User: The target is a PF09148 domain protein from Lachnospiraceae.

Target sequence: MNLKIINICTFGYDRFVDAEMEDKNKIIVHFTEYDEYIDNDKKSELKFVGSIIKGKIRIDLVTGSYVKNGELMFEQPHRHSSHIRATVEVKRIVDEFSLYAKTNICDEEILVEFESNVKYGINDRIYVVGSLEFDIISSIKE

Starting minibinder sequence: MKMQIKRFVKRFLKYVGMDEMEKEVYEELVDSLVKIIMIIAKEDDPEKIEEYLEKVKAVLKKYGVDDENADKFAKIVKSFVKRLRAQ

Predicted structure:
């Protein structure tokens, strides 16, 4: 997926990006910029407001989850934070601690990675609390 | 926690090109790093955290990672642990 950077916060190698998806819906993602360390208010030379980044989202650092019947939804209640709460639908089991889910975030199935082993079944609706992460494939200038 | 740390370690090893070594050597490296980082994740004493971060760097250098990337990883580990604890 392509994300347009609307706002970016930098802490060392960490990036927290307010991003616009192609459908104009907004999300906040975290990624690690291995090639640029910023410990002040300097702007990134690699990725900045207006940049388009290409990659995949996943939900990681999941500390809480349970079966919850209901509509697909997500919320990111904290400003400039990748924290996410979502109701998702399990579509494919990868292993004891990861699965792909249908979400209301985008059309693509999203990888969900859990802290502990889980036993959800295909088509279960589950509520998850974690971090919305972005795995960058490439960066495209604005 | 252990699987999250393991995935985190593997993402960095892929970035530095260390994921193409022999399977047994790679798993030994991963397991060594995961063990130390799990200790760091539970440690509250800043001086002990820095001591364990030096051990992380030493393990990386033992397997051929240069000083710059070892130092980078130590900073990224420190940040990652903070994010783990904040969840």
């Amino acid at each position: 997926m392509n994300l347009k950077i609307i706002n970016i916060c930098t802490f060392g190698y960490d990036r927290f990006v307010d991003a616009e998806m192609e459908d104009k819906n907004k999300i906040i993602v975290h990624f690690t910029e291995y090639d640029e360390y910023i410990d002040n208010d300097k702007k990134s030379e690699l990725k900045f407001v207006g940049s388009i980044i290409k990659g995949k989202i996943r939900i990681d650092l999941v500390t809480g989850s349970y079966v919850k019947n209901g509509e697909l939804m997500f919320e990111q209640p904290h400003r400039h934070s990748s924290h996410i709460r979502a109701t998702v639908e399990v579509k494919r089991i990868v292993d004891e601690f990861s699965l792909y889910a249908k979400t209301n975030i985008c059309d693509e199935e999203i990888l969900v990675e859990f802290e502990s082993n889980v036993k959800y079944g295909i088509n279960d609706r589950i509520y998850v609390v974690g971090s919305l992460e972005f795995d960058i494939i490439s960066s495209i200038k604005e | 926690m252990k699987m999250q740390i393991k995935r985190f370690v593997k993402r960095f090893l892929k970035y530095v090109g260390m994921d193409e070594m022999e399977k047994e050597v790679y798993e030994e490296l991963v397991d060594s790093l995961v063990k130390i980082i799990m200790i760091i994740a539970k440690e509250d004493d800043p001086e002990k955290i820095e001591e364990y971060l030096e051990k992380v760097k030493a393990v990386l250098k033992k397997y051929g990672v240069d000083d710059e990337n070892a130092d980078k990883f130590a900073k990224i580990v420190k940040s990652f642990v903070k994010r783990l604890r904040a969840q």

Model: Every gain, loss or neutral effect described here, like every structure, is computed rather than measured.

User: Is F12W with R83N predicted to be a gain-of-affinity change?

Model: No, predicted affinity falls. Binder Arg83 hydrogen-bonds to target His30 and Ser131 and forms a salt bridge with Glu133. The shorter, neutral Asn83 bonds to target Asp14 instead, and the binder shifts. Its Trp12 rests against target Tyr34 as Phe12 did, so position 83 looks the likelier cause, though the changes are not separated.

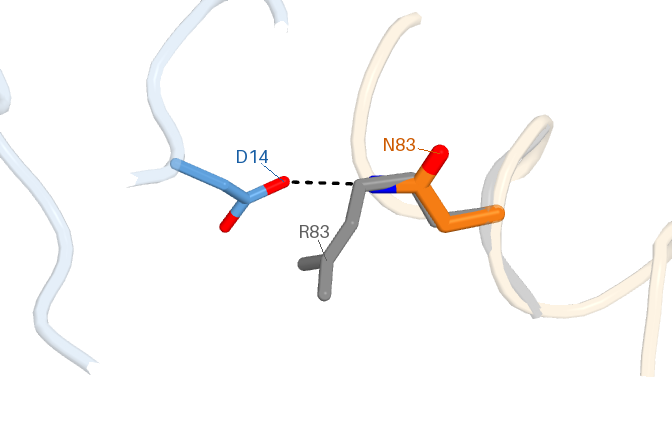
R83N near target Asp14, with the old binder overlaid on the new pose, the old side chain gray, the new one orange and target residues blue. In every panel, a dashed line is a polar contact in that particular model; the discussion ignores those that don't recur across predictions.

User: Up, down or flat: how does F12N with F80L affect predicted binding?

Model: Down. Binder Asn12 stays against target Tyr34 and adds a hydrogen bond to it, but Leu80 hardly reaches target Leu61, which Phe80 covered. Binder Tyr15 also loses its hydrogen bond to target Asp35. Both changes remove aromatic rings, so either may cost useful packing.

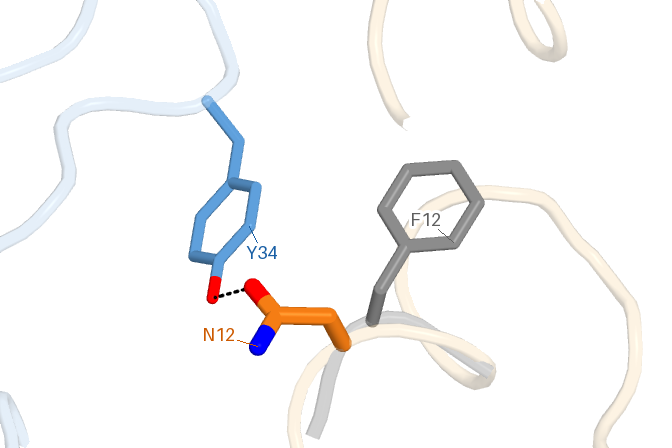
F12N beside target Tyr34.

User: Is K72A with F80I likely to strengthen binding?

Model: No, it is predicted to weaken it greatly. In the parent, Lys72 lies against target Tyr13 and Tyr34 and hydrogen-bonds to the Tyr34 backbone, while Phe80 meets target Leu61. Smaller side chains could undermine both patches, but this candidate cannot be placed reliably, so its contacts are unknown.

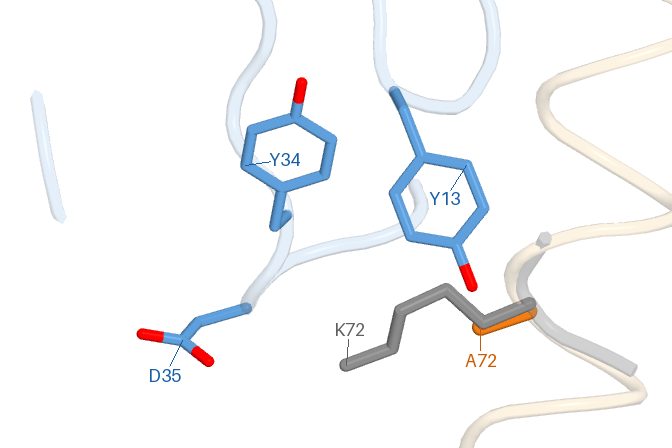
K72A with target Tyr13, Tyr34 and Asp35.

User: Would swapping the parent for the candidate with R11K and S79R improve our hit?

Model: No, a large setback is predicted. Binder Arg11 forms salt bridges with target Asp60 and Glu113 while lying against Arg58. Lys11 pairs with target Asp135 instead, still near the positive charge of Arg58. Binder Arg79 turns serine's hydrogen bond with target Asp14 into a salt bridge. New charge pairs apparently cannot replace the original arrangement, though either change could be responsible.

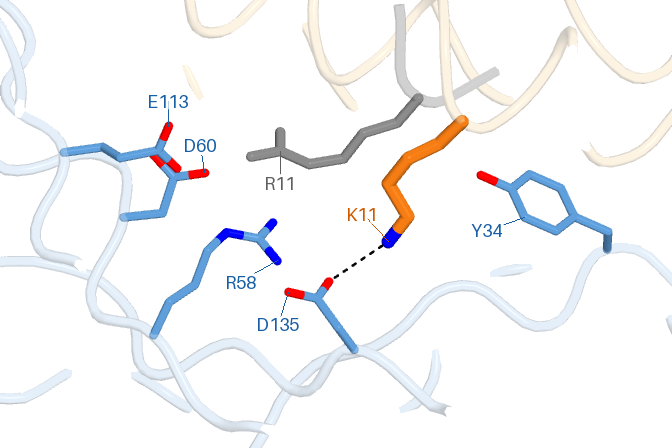
R11K among target Arg58, Asp60, Glu113 and Asp135.

User: Does R11Y alone improve binding, or is it a liability?

Model: It is a severe predicted liability. Binder Tyr11 hydrogen-bonds to target Arg58 and removes the like-charge pairing there, but gives up the salt bridges to Asp60 and Glu113. This suggests that engaging those acids is worth more than relieving the repulsion.

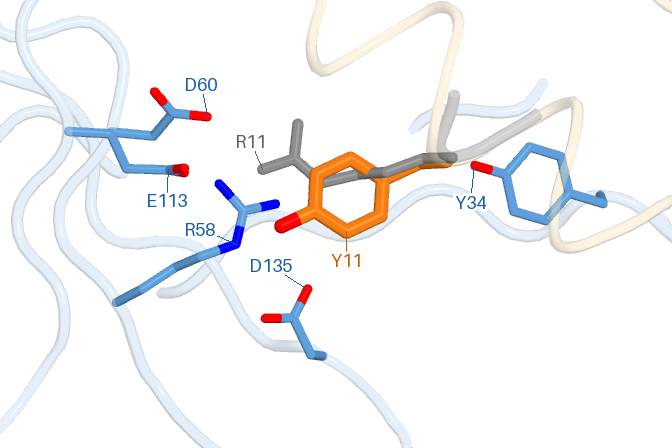
R11Y among target Arg58, Asp60, Glu113 and Asp135.

User: What is the impact of M1P on binding strength?

Model: Predicted binding strength increases, and this candidate becomes the parent. Like methionine, binder Pro1 only grazes target Glu115. The difference lies just beyond it, where the backbone of binder Lys2, Met3 and Gln4 now hydrogen-bonds to Glu115. Proline may organize the start of helix 1, whose free amide groups suit an acidic partner.

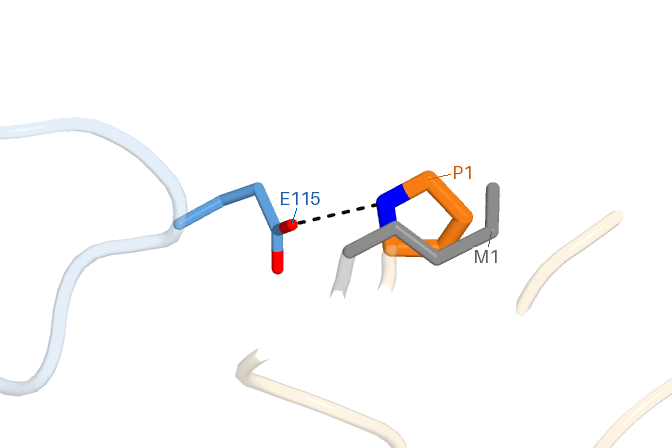
M1P beside target Glu115.

User: Do M3Q and E24G together bring a gain in affinity?

Model: No, predicted affinity is about the same, so the parent stays. Binder Gln3 keeps methionine's packing against target Phe97 and Glu115, along with the backbone hydrogen bond to Glu115, which needs no particular side chain. Binder position 24, in helix 2, has no lasting target contact as either glutamate or glycine.

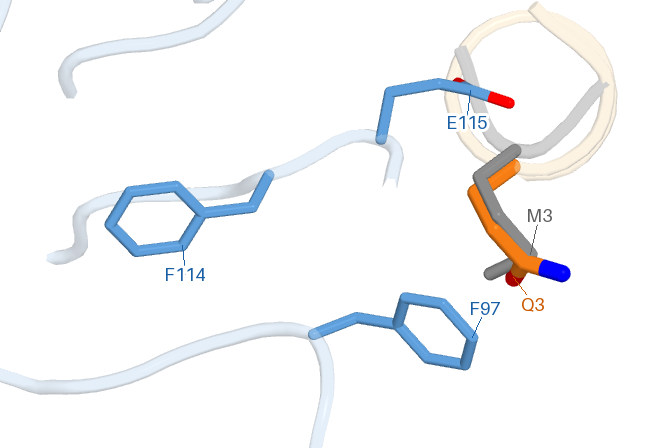
M3Q with target Phe97, Phe114 and Glu115.

User: Does R83K send binding up or down, or leave it flat?

Model: Sharply down, in the prediction. Binder Lys83 pairs with target Asp14, abandoning arginine's contacts with His30, Ser131 and Glu133. The backbone bonds from helix 1 to target Glu115 disappear too. Positive charge alone seems insufficient, perhaps because arginine's broad guanidinium group can span partners that lysine's amine cannot.

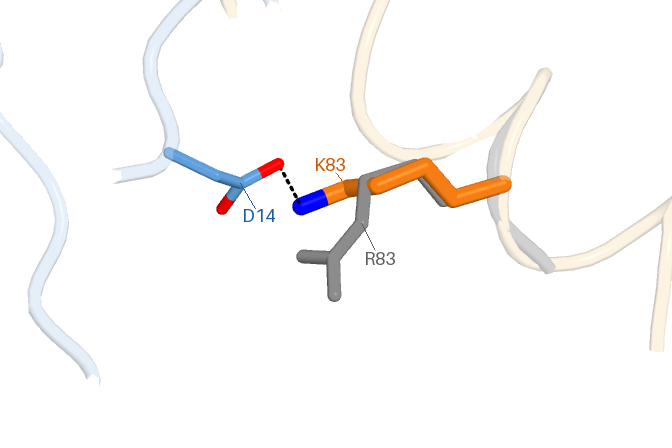
R83K near target Asp14, with the old binder overlaid on the new pose.

User: Is R83V likely to make binding stronger?

Model: No, much weaker binding is expected. Binder Val83 only brushes target Asp14 and has no polar group for His30, Ser131 or Glu133. The binder shifts and loses its backbone bonds to target Glu115. Together with asparagine and lysine, this points to a need for arginine's reach and hydrogen bonding.

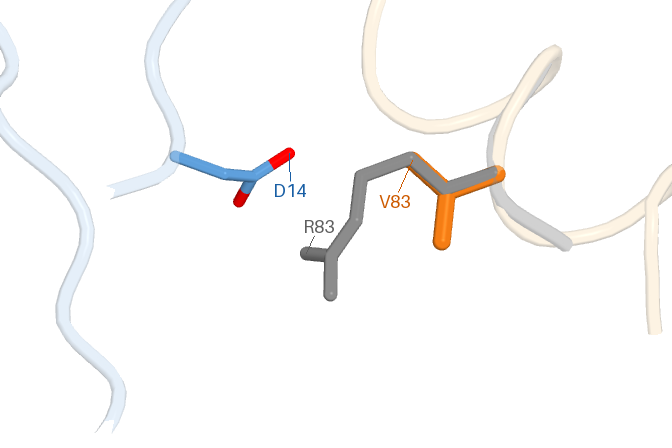
R83V near target Asp14, with the old binder overlaid on the new pose.

User: Would replacing the parent with the R7G candidate be an improvement?

Model: No, it is a major predicted setback. The parent's Arg7 forms salt bridges with target Asp60 and Glu113 and hydrogen-bonds to the backbone of Phe97 and Phe114. Gly7 holds no steady contact, and the binder's backbone bonds to target Glu115 vanish. Glycine may also loosen the helix.

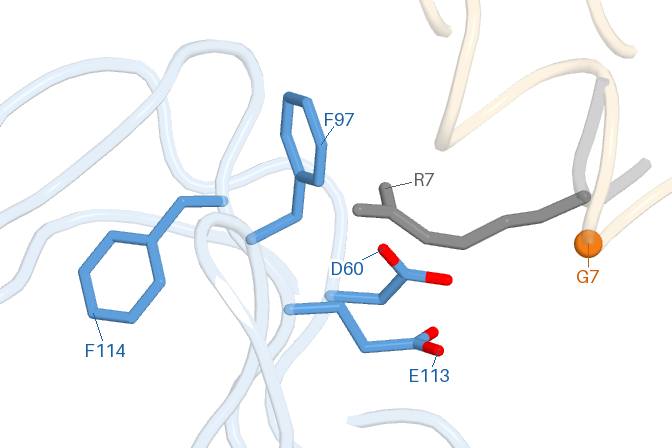
R7G with target Asp60, Phe97, Glu113 and Phe114.

User: Is K75G with I76W a help to binding or a liability?

Model: A serious liability, by prediction. In the parent, Lys75 rests on target Tyr13 and Tyr37, and Ile76 fits against target Tyr13, Thr32 and Tyr34. No dependable bound arrangement emerges for the candidate. Glycine may remove support and tryptophan may crowd the site, but there are no new contacts to confirm either idea.

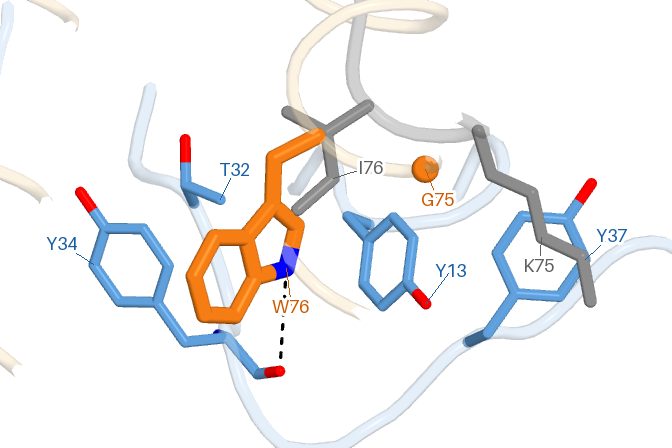
K75G and I76W with target Tyr13, Thr32, Tyr34 and Tyr37.

User: Identify the impact of S79H on binding strength.

Model: Computed binding strength decreases steeply. Binder Ser79 hydrogen-bonds to target Asp14, whereas His79 leans on target Tyr13 and Tyr37. The binder moves, losing its backbone bonds to target Glu115. A small hydroxyl plausibly fits here in a way that a ring cannot.

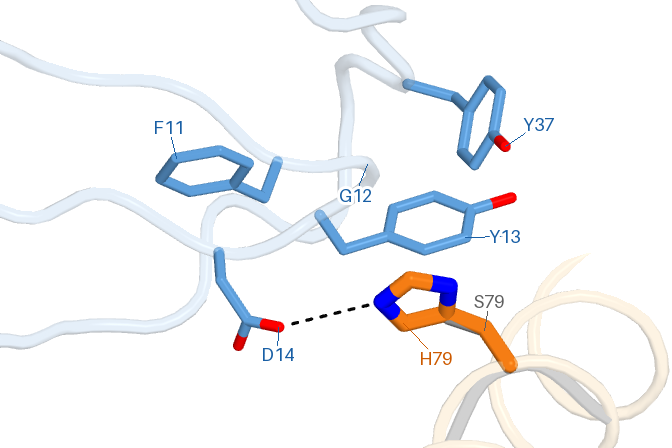
S79H near target Tyr13, Asp14 and Tyr37, with the old binder overlaid on the new pose.

User: Is Q4L with R7N a gain-of-affinity combination?

Model: Yes, predicted affinity improves, and both changes join Pro1 in the new parent. Binder Gln4 touched target Leu61 and Glu115, and Leu4 extends that packing to Glu113 and Phe114. Binder Asn7 trades arginine's salt bridges and backbone partners for a hydrogen bond to target Glu113. The helix 1 backbone bonds to target Glu115 go, but binder Pro1 now rests against that residue, Arg83 reaches target Leu61, and Gln87 bonds to the backbone of target Gly130. Better nonpolar packing may outweigh the polar losses, although this candidate alone cannot apportion credit.

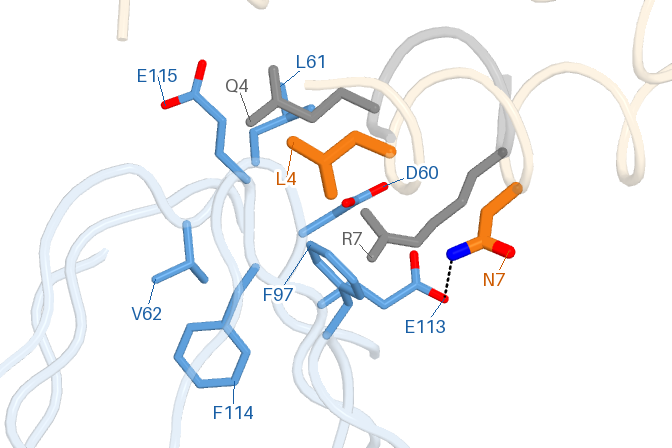
Q4L and R7N with target Asp60, Leu61, Phe97, Glu113, Phe114 and Glu115.

User: Up, down or flat: what does I76L do to binding?

Model: Roughly flat, as modelled, so the parent keeps Ile76. Binder Leu76 loses contact with target Thr32 but still meets Tyr13 and Tyr34. A similarly sized hydrophobic side chain against these rings appears sufficient.

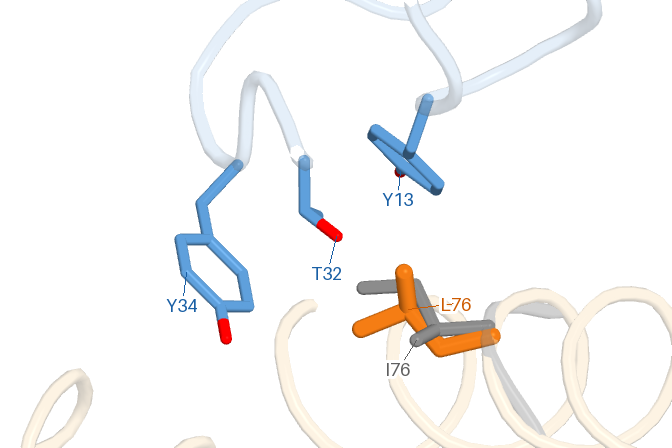
I76L with target Tyr13, Thr32 and Tyr34.

User: Is the reversal L4Q, with Asn7 retained, likely to strengthen binding?

Model: No, it is expected to weaken it considerably. Binder Gln4 still touches target Leu61, Phe114 and Glu115, but neither it nor binder Asn7 packs against Glu113. Binder Gln87 also lets go of target Gly130. This isolates Leu4 as important alongside Asn7, probably because its branched, nonpolar side chain fills the patch better.

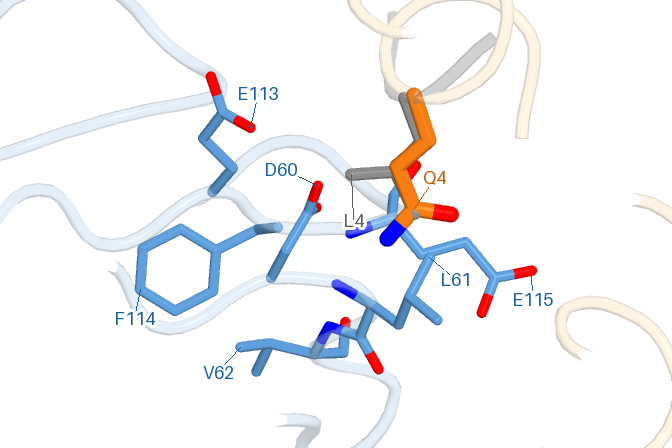
L4Q with target Leu61, Glu113, Phe114 and Glu115.

User: Would trading the parent for the S79E candidate improve our hit?

Model: No, the prediction is a large step back. Binder Glu79 replaces serine's hydrogen bond to target Asp14 with a negative charge close to that acid. Repulsion is a likely contributor, and extra bulk may matter too, since the candidates with histidine or arginine here also fare poorly.

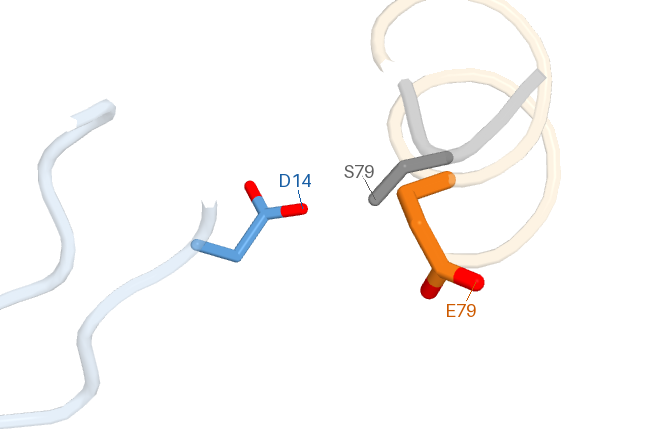
S79E beside target Asp14.

User: Does N7R with L84K improve binding, or is it a liability?

Model: It is predicted to be a heavy liability. Binder Arg7 forms a salt bridge with target Glu113 in place of asparagine's hydrogen bond. Binder Lys84 pairs with target Glu115, whereas Leu84 only skimmed Leu61. Meanwhile, binder Arg83 leaves target Leu61 and Gln87 loses its bond to target Gly130. These contacts do not readily explain so large a drop, and neither change can be blamed alone.

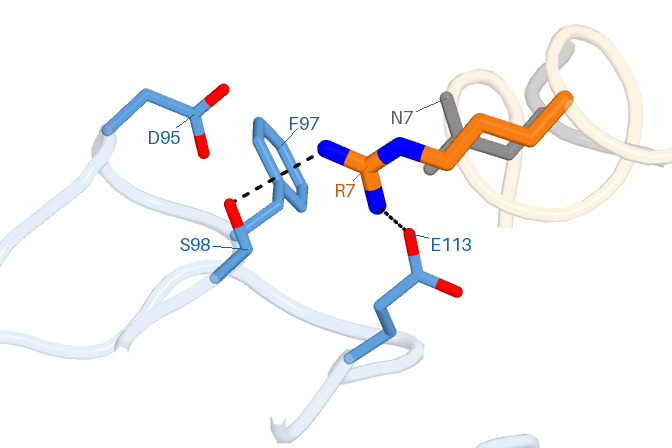
N7R with target Asp95, Phe97, Ser98 and Glu113.

User: How does L4N affect binding strength?

Model: Modelled binding strength decreases. Binder Asn4 gains a hydrogen bond to target Asp60 and still touches Leu61 and Glu115, but lacks leucine's packing against Glu113 and Phe114. Binder Arg83 also slips off target Leu61. As with glutamine, a polar amide seems a poorer match for this patch.

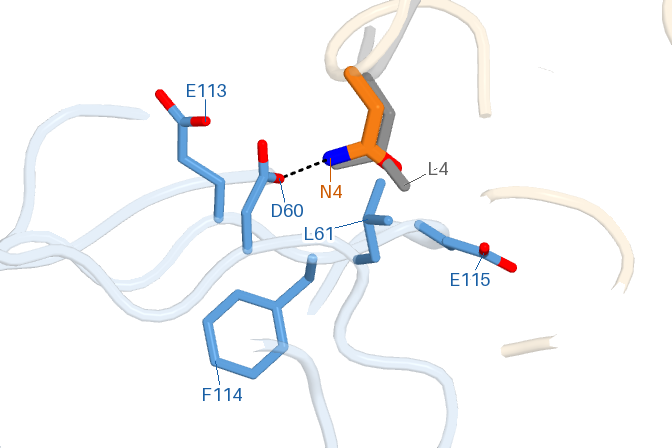
L4N with target Asp60, Leu61, Glu113, Phe114 and Glu115.

User: Which design is best overall, and what does this target want from a binder?

Model: The best carries M1P, Q4L and R7N. It is predicted to bind far better than the starting design, with a confidently modelled interface.

Final sequence: PKMLIKNFVKRFLKYVGMDEMEKEVYEELVDSLVKIIMIIAKEDDPEKIEEYLEKVKAVLKKYGVDDENADKFAKIVKSFVKRLRAQ

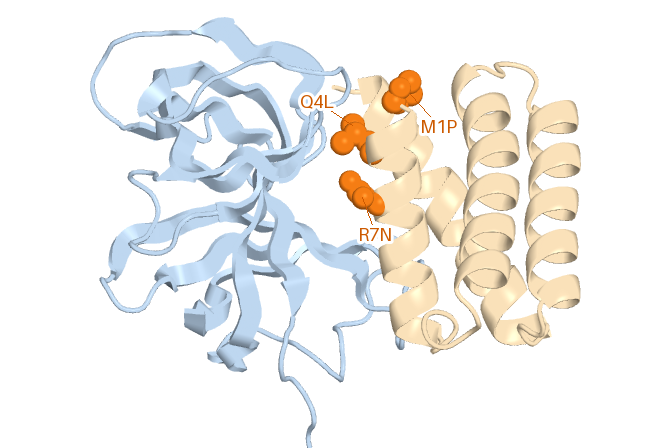
The final complex, with the target pale blue, the binder pale orange and the side chains that differ from the start as orange spheres.

The predictions favor an interface carried by binder helices 1 and 4. On the helix 1 side, they prefer proline at position 1 and a nonpolar leucine at 4, against target Leu61, Glu113, Phe114 and Glu115. Binder position 7 appears to need a polar side chain that reaches target Glu113, with asparagine serving alongside Leu4. Binder position 11 favors arginine, bridging target Asp60 and Glu113.

On helix 4, they favor a small serine at 79 for target Asp14 and arginine at 83 for target His30 and Glu133. Binder position 76 accepts isoleucine or leucine against target Tyr13 and Tyr34. Binder Phe12, Lys72, Lys75 and Phe80 seem worth keeping for their packing, though that evidence comes only from paired changes.

In the binder, the predictions argue against polar amides in place of Leu4, glycine at 7, bulky or acidic residues at 79, and giving up Arg11 or Arg83. They also caution against trusting a new salt bridge or hydrogen bond when it comes at the cost of existing contacts.